# Reading a nanobody's interface with an SLH domain protein

The starting design is a 112-residue nanobody directed at an SLH domain-containing protein from Beutenbergiaceae, possibly a single domain of it.

Target: MPDGTRQFRPLEPINRDAMAAFLYRLADVEDYVPAAPMPFADVAPGAQFATEIAWVAEVGISTGWVGNDGTVIFRPVTPIARDAIAAFLSRYDALD

Starting nanobody: EVQLVESGGGLVQAGGSLRLSCVASGITVKTYTLAWYRQPPGNERDWVATIPIAATYYADSVKGRFTVSRDNAKNTLYLQMNSLEPEDTATYYCWDRYNKIWGQGTLVTVSS

Computed backbone of the complex, before any changes:
């Protein structure tokens, strides 16, 4: 990909769970305890970044997808698309 | 321990409106993912709507006509049903996905 003088590289493919963890650290979240059980059916108790995923749901950064049976999923190990990155960052910035 | 109690069902003419209530105990509607399902007579249970903390999702067949909301002070989940059609006739259930607890259901009959 082309680079500019003040180098900005496109994000390498990262999974959605890692993006949640990145935003969690960027927000400098401390002492967070999920207020409710995990809303996403595909994030098991003790899964990698489960706390950070719960946080992004609670604050409204990510709402996931809903299936035909009403099940809500996060897709934690799916590479995050560029438009989803933009949406996450926009919602993160709006938390102020 | 966890209980969900639906109410507000009844007979309504096509095009009418009805509001269902689901009163919860043992959990809080403020933070729990809850859902509405319905079971038409002689058919399997269909998904209607799911309300996680920060979003609300609707089945395509009810979008624009049904609205889910919470009243945290009363620990109650609502389903506002507008522009009702005979195909909406069903027993409506509130559901707690985490505890896998169903309410007893409330019957909605929509006459043509």
């Amino acid at each position: 990909m082309p680079d500019g003088t003040r180098q900005f590289r496109p994000l390498e493919p990262i999974n959605r769970d890692a993006m949640a963890a990145f935003l969690y650290r960027l927000a400098d979240v401390e002492d967070y305890v999920p207020a409710a059980p995990m809303p996403f059916a595909d994030v098991a108790p003790g899964a990698q970044f489960a706390t950070e995923i719960a946080w992004v749901a609670e604050v409204g950064i990510s709402t996931g997808w809903v299936g035909n049976d009403g099940t809500v999923i996060f897709r934690p190990v799916t590479p995050i698309a560029r438009d989803a990155i933009a949406a996450f960052l926009s919602r993160y910035d709006a938390l102020d | 321990e966890v209980q969900l109690v639906e109410s507000g069902g009844g007979l309504v003419q096509a095009g009418g409106s009805l509001r269902l209530s689901c009163v919860a105990s043992g959990i809080t509607v403020k933070t729990y993912t809850l859902a509405w399902y319905r079971q038409p007579p002689g058919n399997e249970r269909d998904w209607v709507a799911t309300i996680p903390i920060a979003a609300t999702y609707y089945a395509d067949s009810v979008k624009g006509r049904f609205t889910v909301s919470r009243d945290n002070a009363k620990n109650t989940l609502y389903l506002q049903m507008n522009s009702l059609e005979p195909e909406d006739t069903a027993t409506y259930y509130c559901w707690d996905r985490y505890n896998k607890i169903w309410g007893q259901g409330t019957l909605v009959t929509v006459s043509s």

Residues are numbered sequentially along each chain, not by an antibody scheme. All structures and binding changes here come from computation, not experiment.

The nanobody's T31, Y32 and Y98 rest against the target's A35–P37 loop, and its R97 hydrogen-bonds to the backbone of target M38. In CDR2, I53 meets target helix residue E58 and A55 meets target T63. Nanobody Y57 hydrogen-bonds to target T63 and G64 while lying against V66 and V72. Nanobody Y37, W47 and T50 engage the target's V66–G70 stretch.

Each mutant is made from, and compared with, the best design so far, called the parent sequence. Swaps always refer to the nanobody.

## CDR1 and the neighbouring CDR2 tip

What does T31L do in CDR1?

Prediction: Affinity is expected to stay about the same, and the parent sequence stands. Threonine lies against target A35 and A36. The leucine mutant cannot be placed reliably, so its contacts are unknown.

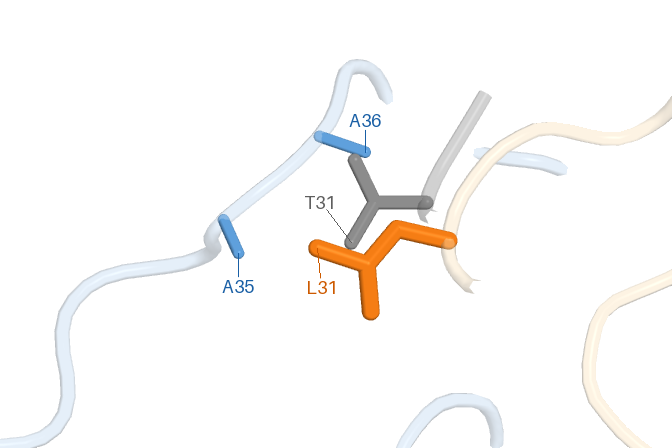
T31L beside target A35 and A36, with the old side chain gray, the new one orange and target residues blue. Each close-up shows one of several predicted models, with close polar atoms joined by dashes; the text counts only contacts that most of the models share.

How do T28D in CDR1 and A54Y in CDR2 fare together?

Prediction: The pair is expected to enhance affinity and enters the parent sequence. Position 28 has no consistent target contact before or after. Alanine 54 only grazes target A57 and G60, whereas tyrosine rests against P39 and A57. The ring plausibly buries more surface, though neither swap is tested alone.

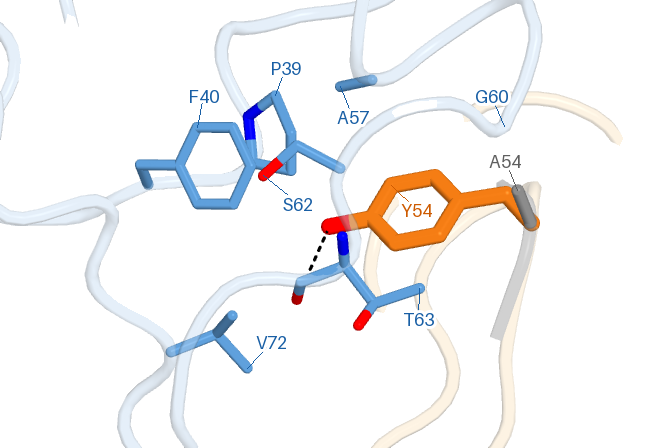
A54Y with target P39, A57 and G60.

What follows from Y32M in CDR1?

Prediction: This swap is predicted to destabilize the complex and is dropped. Tyrosine lies against target P37, while methionine's placement is uncertain. Aromatic rings pair well with proline, which a flexible chain may not match.

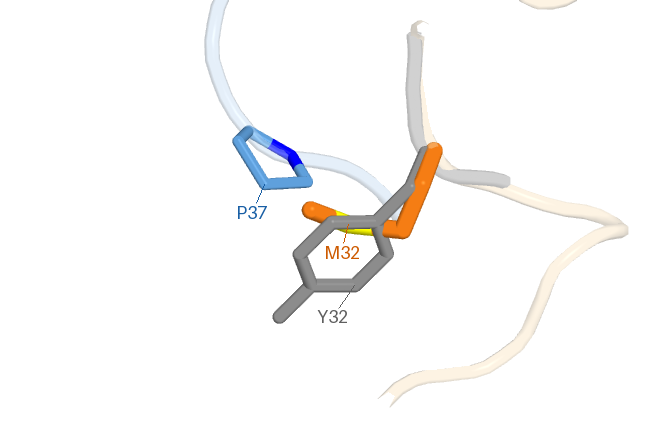
Y32M laid onto the earlier design's pose, with target P37.

What about T31I?

Prediction: No appreciable change in affinity is expected, so threonine stays. It now contacts target A36, and isoleucine reaches A35 too. As with leucine, extra hydrocarbon here seems to add little.

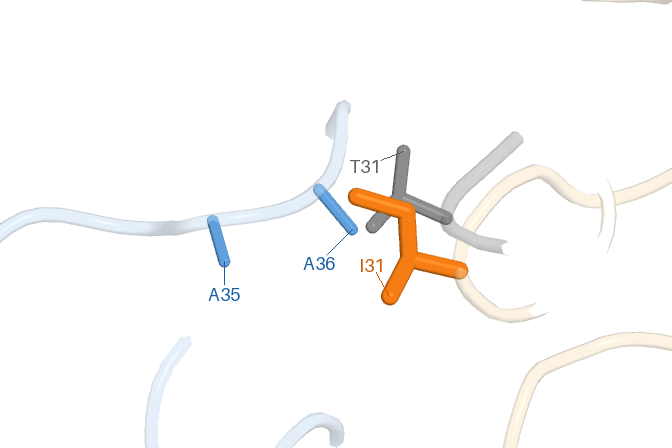
T31I with target A35 and A36.

## Around position 54

What happens with Y54Q and, in CDR3, R97Y?

Prediction: The complex is predicted to be about as stable, and neither swap is kept. Position 54 trades target P39 and A57 for contact with G60 and a hydrogen bond to E58's backbone. Position 97 leaves target M38 and A41 to lie against G70 and T71, hydrogen-bonding to their backbone. Nanobody Y57 gains a bond to target G64, while W47 loses target N68. Gains and losses may cancel.

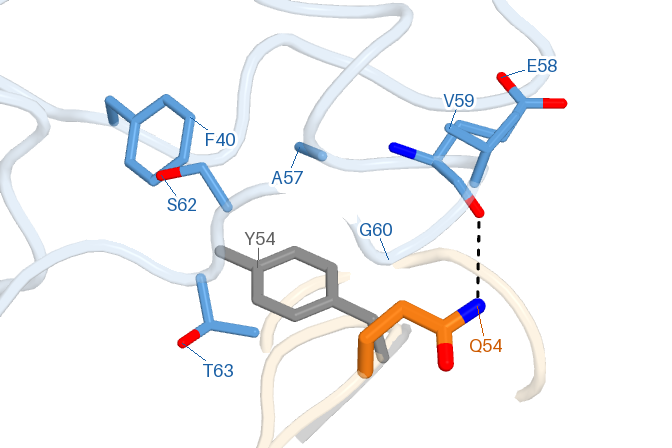
Y54Q with target A57, E58 and G60.

How does Y54V compare?

Prediction: Valine is expected to reduce affinity, so tyrosine remains. The mutant's pose is uncertain, but a short side chain branched near the backbone may fail to replace the ring against target P39 and A57.

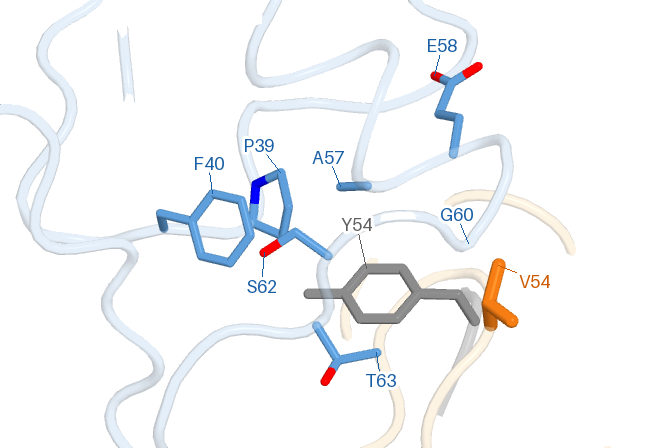
Y54V with target P39, A57 and G60.

What do T31N and T33D do in CDR1?

Prediction: Together they are predicted to destabilize the complex and are set aside. Beforehand, T31 contacts target A36 and T33 brushes target P39; afterwards, no dependable pose emerges. Amide and charged groups may suit this nonpolar loop poorly, but their effects cannot be separated.

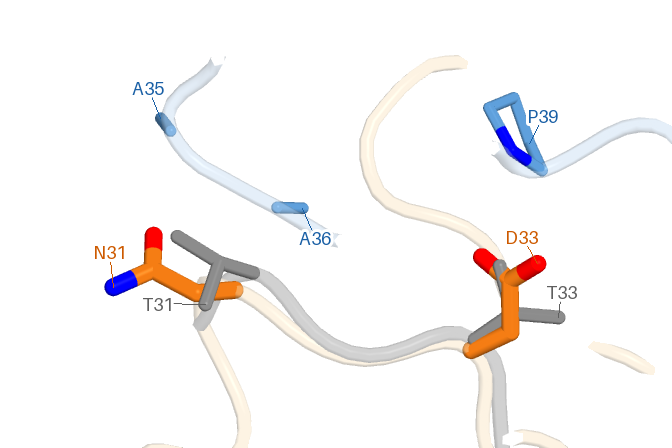
T31N and T33D with target A35, A36 and P39.

What comes of Y54I with Y57L in CDR2?

Prediction: The pair is expected to reduce affinity sharply and is discarded. It removes the ring against target P39 and A57, along with the tyrosine that covers target T63, V66 and V72 and hydrogen-bonds to T63's backbone. The new arrangement is unresolved, and either swap could contribute.

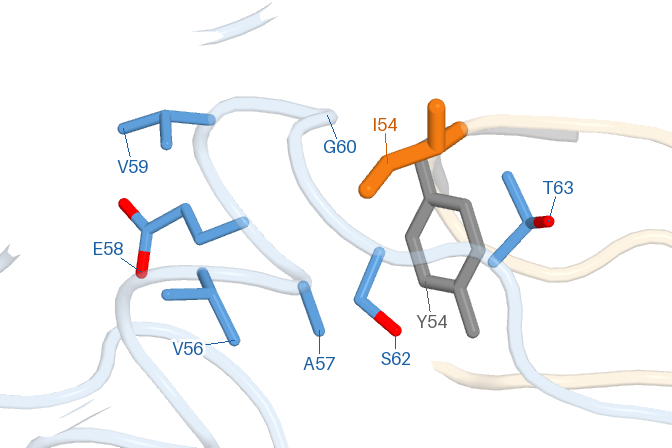
Y54I laid onto the earlier design's pose, with target A57, E58 and G60.

## Aromatic side chains across the binding face

What does Y57R do by itself?

Prediction: Arginine is predicted to destabilize the complex greatly, so Y57 stays. No trustworthy pose results. Arginine can donate hydrogen bonds, but its charged, flexible chain probably replaces a flat ring poorly over target T63, V66 and V72.

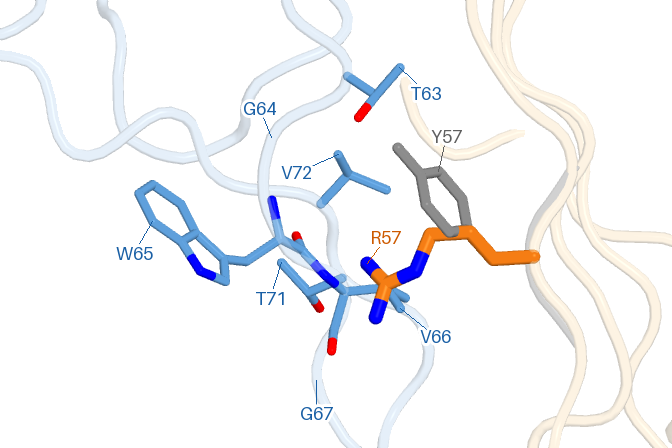
Y57R laid onto the earlier design's pose, with target T63, V66 and V72.

How does I53Y fare in CDR2?

Prediction: Affinity is expected to hold level, leaving the parent sequence unchanged. Isoleucine here only skims target A36, whereas tyrosine meets P39, A57 and E58. Nanobody Y54 loses target A57, however, so the rings may compete for the same surface.

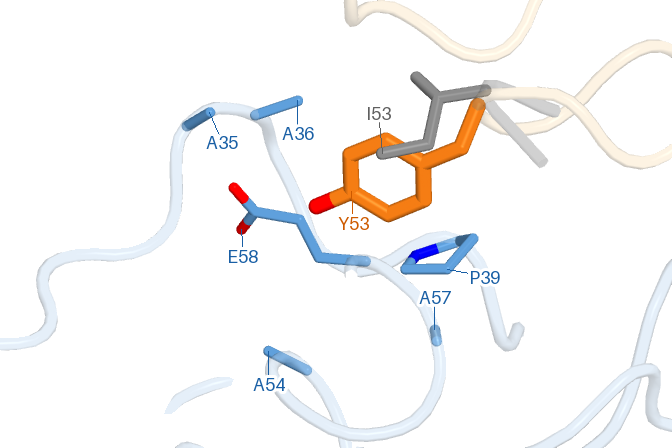
I53Y with target A36, P39, A57 and E58.

What happens when Y32K accompanies Y57V?

Prediction: A large drop in affinity is expected, and neither swap survives. The mutant, whose pose is uncertain, lacks the rings that meet target P37 and the T63, V66 and V72 patch. This agrees with the earlier single swaps at both positions without apportioning the loss.

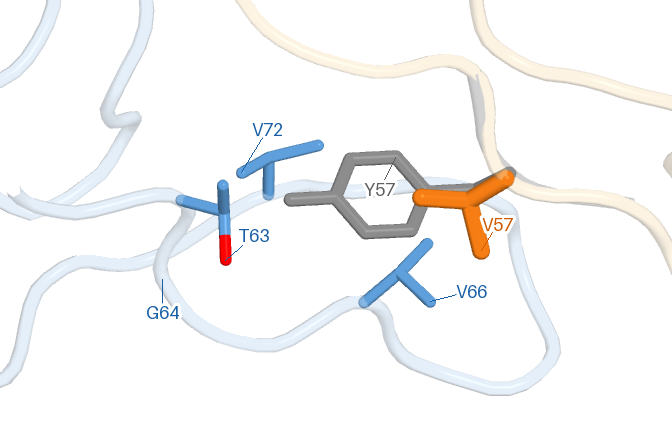
Y57V laid onto the earlier design's pose, with target T63, V66 and V72.

What about Y32F with Y98W in CDR3?

Prediction: The pair is predicted to destabilize the complex severely and is dropped. Both tyrosines contact target P37, and their replacements cannot be positioned with confidence. Aromatic character alone seems insufficient: the missing hydroxyls, tryptophan's bulk or both may matter.

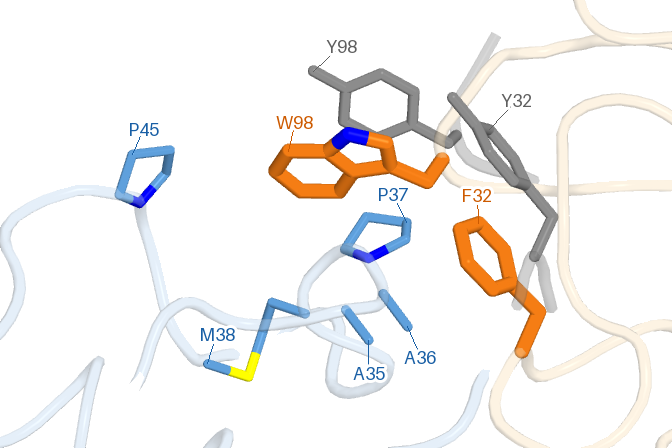
Y32F and Y98W with target A36, P37 and M38.

## CDR2 beside the target's helix and strands

What does P52L do?

Prediction: Leucine is expected to enhance affinity and joins the parent sequence. Proline hardly reaches target P39, while leucine contacts both P39 and V72, plausibly filling a hydrophobic gap. Nanobody Y54 shifts from target A57 to V59 and G60, Y57 gains a hydrogen bond to target G64's backbone, and W47 loses target N68.

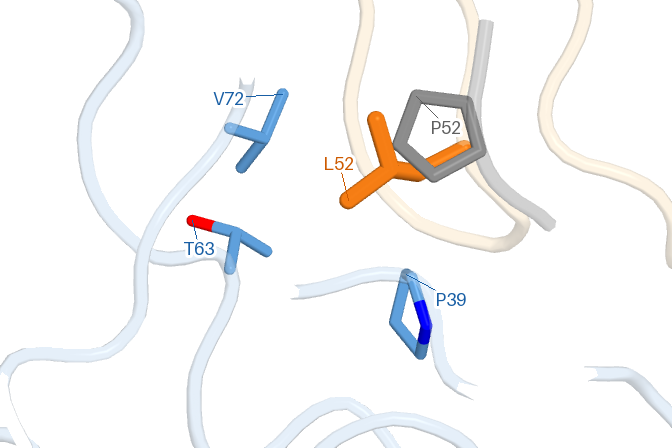
P52L with target P39, T63 and V72.

With L52 in place, how does Y54M fare?

Prediction: Methionine is predicted to stabilize the complex and is carried forward. It keeps tyrosine's contacts with target V59 and G60 but gives up E58, while nanobody Y57 settles against target T63. A long, flexible side chain may fit the helix end more comfortably than a ring.

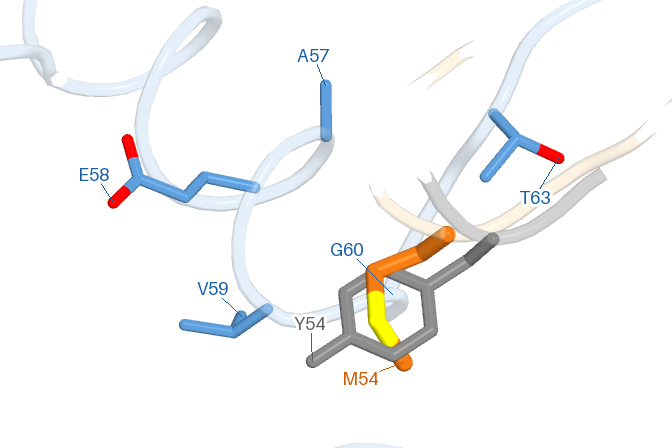
Y54M with target E58, V59 and G60.

What follows from I53L?

Prediction: This swap is expected to reduce affinity greatly, so isoleucine stays. Leucine retains contact with target E58 and adds A57, while nanobody M54 loses target G60. These modest shifts do not explain so large an effect.

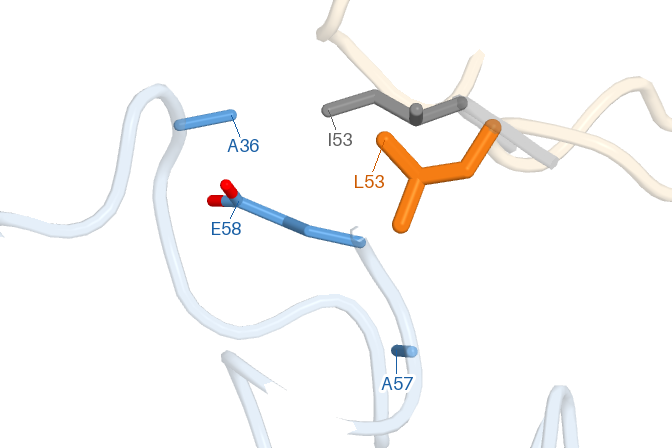
I53L with target A36, A57 and E58.

## CDR3 and its neighbours

What do A55Q in CDR2 and R97V do together?

Prediction: They are predicted to destabilize the complex and are not kept. Glutamine contacts target T63 as alanine does, but nanobody Y57 loses a hydrogen bond to that residue. Valine finds no lasting partner to replace arginine's backbone bond to target M38 and contact with A41. Either loss could matter.

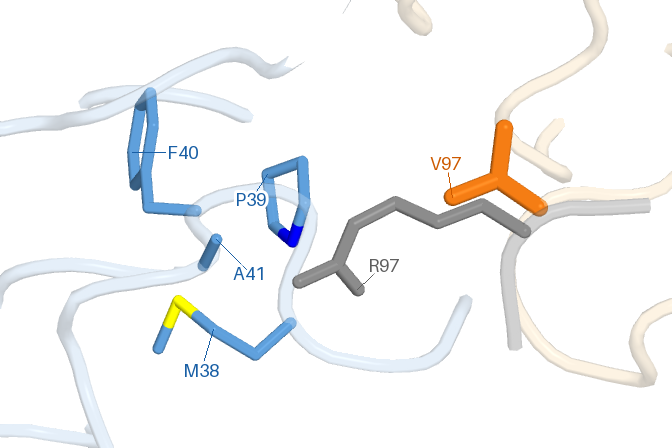
R97V with target M38, P39 and A41.

How does R97F compare?

Prediction: Phenylalanine is expected to enhance affinity and enters the parent sequence. It leaves arginine's partners, target M38 and A41, for G70 and T71, where tyrosine also settled. Glycine leaves the backbone exposed, and a flat nonpolar ring there may outweigh the lost hydrogen bond.

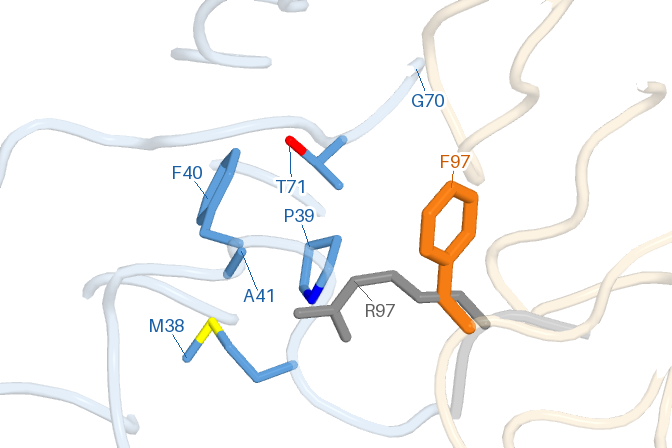
R97F with target M38, A41, G70 and T71.

What happens with T33S and F97H?

Prediction: Strong destabilization of the complex is predicted, and both swaps are dropped. Serine, like threonine, only brushes target P39. Histidine leaves target G70 and T71 and merely grazes P39 and A41, while nanobody T50 loses its hydrogen bond to target G70. A smaller, more polar ring may hold this strand poorly, though T33S could contribute.

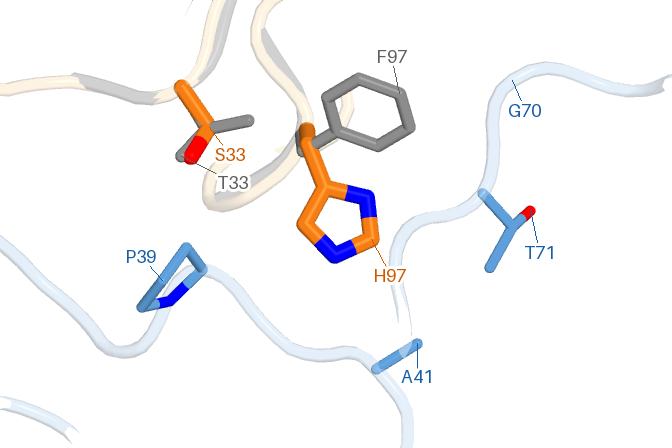
T33S and F97H with target P39, A41, G70 and T71.

## What this target wants from a binder

The best design carries T28D, P52L, A54M and R97F. Its interface is modelled with confidence, and it is expected to enhance affinity greatly over the starting nanobody.

Final nanobody: EVQLVESGGGLVQAGGSLRLSCVASGIDVKTYTLAWYRQPPGNERDWVATILIMATYYADSVKGRFTVSRDNAKNTLYLQMNSLEPEDTATYYCWDFYNKIWGQGTLVTVSS

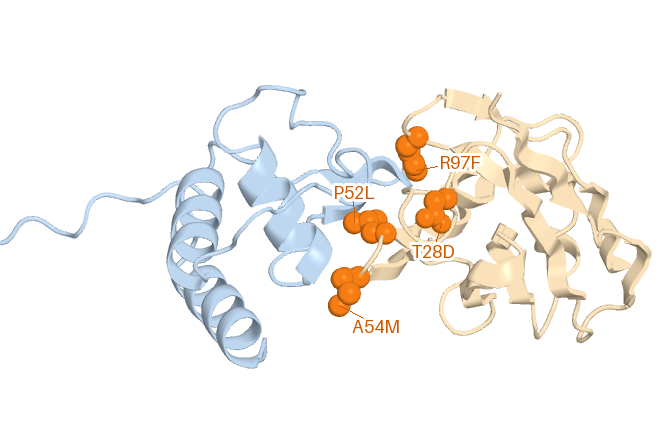
The final complex, with the target pale blue, the nanobody pale orange and side chains that differ from the start as orange spheres.

The predictions favor tyrosine at nanobody position 57, combining hydrogen bonds to target T63 and G64 with a ring over V66 and V72. They also favor keeping Y32 and Y98 against target P37, although position 98 is never changed alone. Nanobody Y37, W47 and T50 contact the target's V66–G70 stretch but remain untested.

Around these, the predictions favor well-fitted nonpolar side chains: leucine at 52 between target P39 and V72, methionine at 54 against target V59 and G60, and phenylalanine at 97 over target G70 and T71. Position 53 accepted tyrosine in an earlier parent sequence, but isoleucine suffices. Position 31 tolerates larger hydrophobic residues without gain, and D28 has no established role.

The predictions argue against replacing Y57 or Y32, and against leucine at 53 or valine at 54. From paired swaps only, they also caution against more polar groups at 31 and 33, and valine or histidine at 97.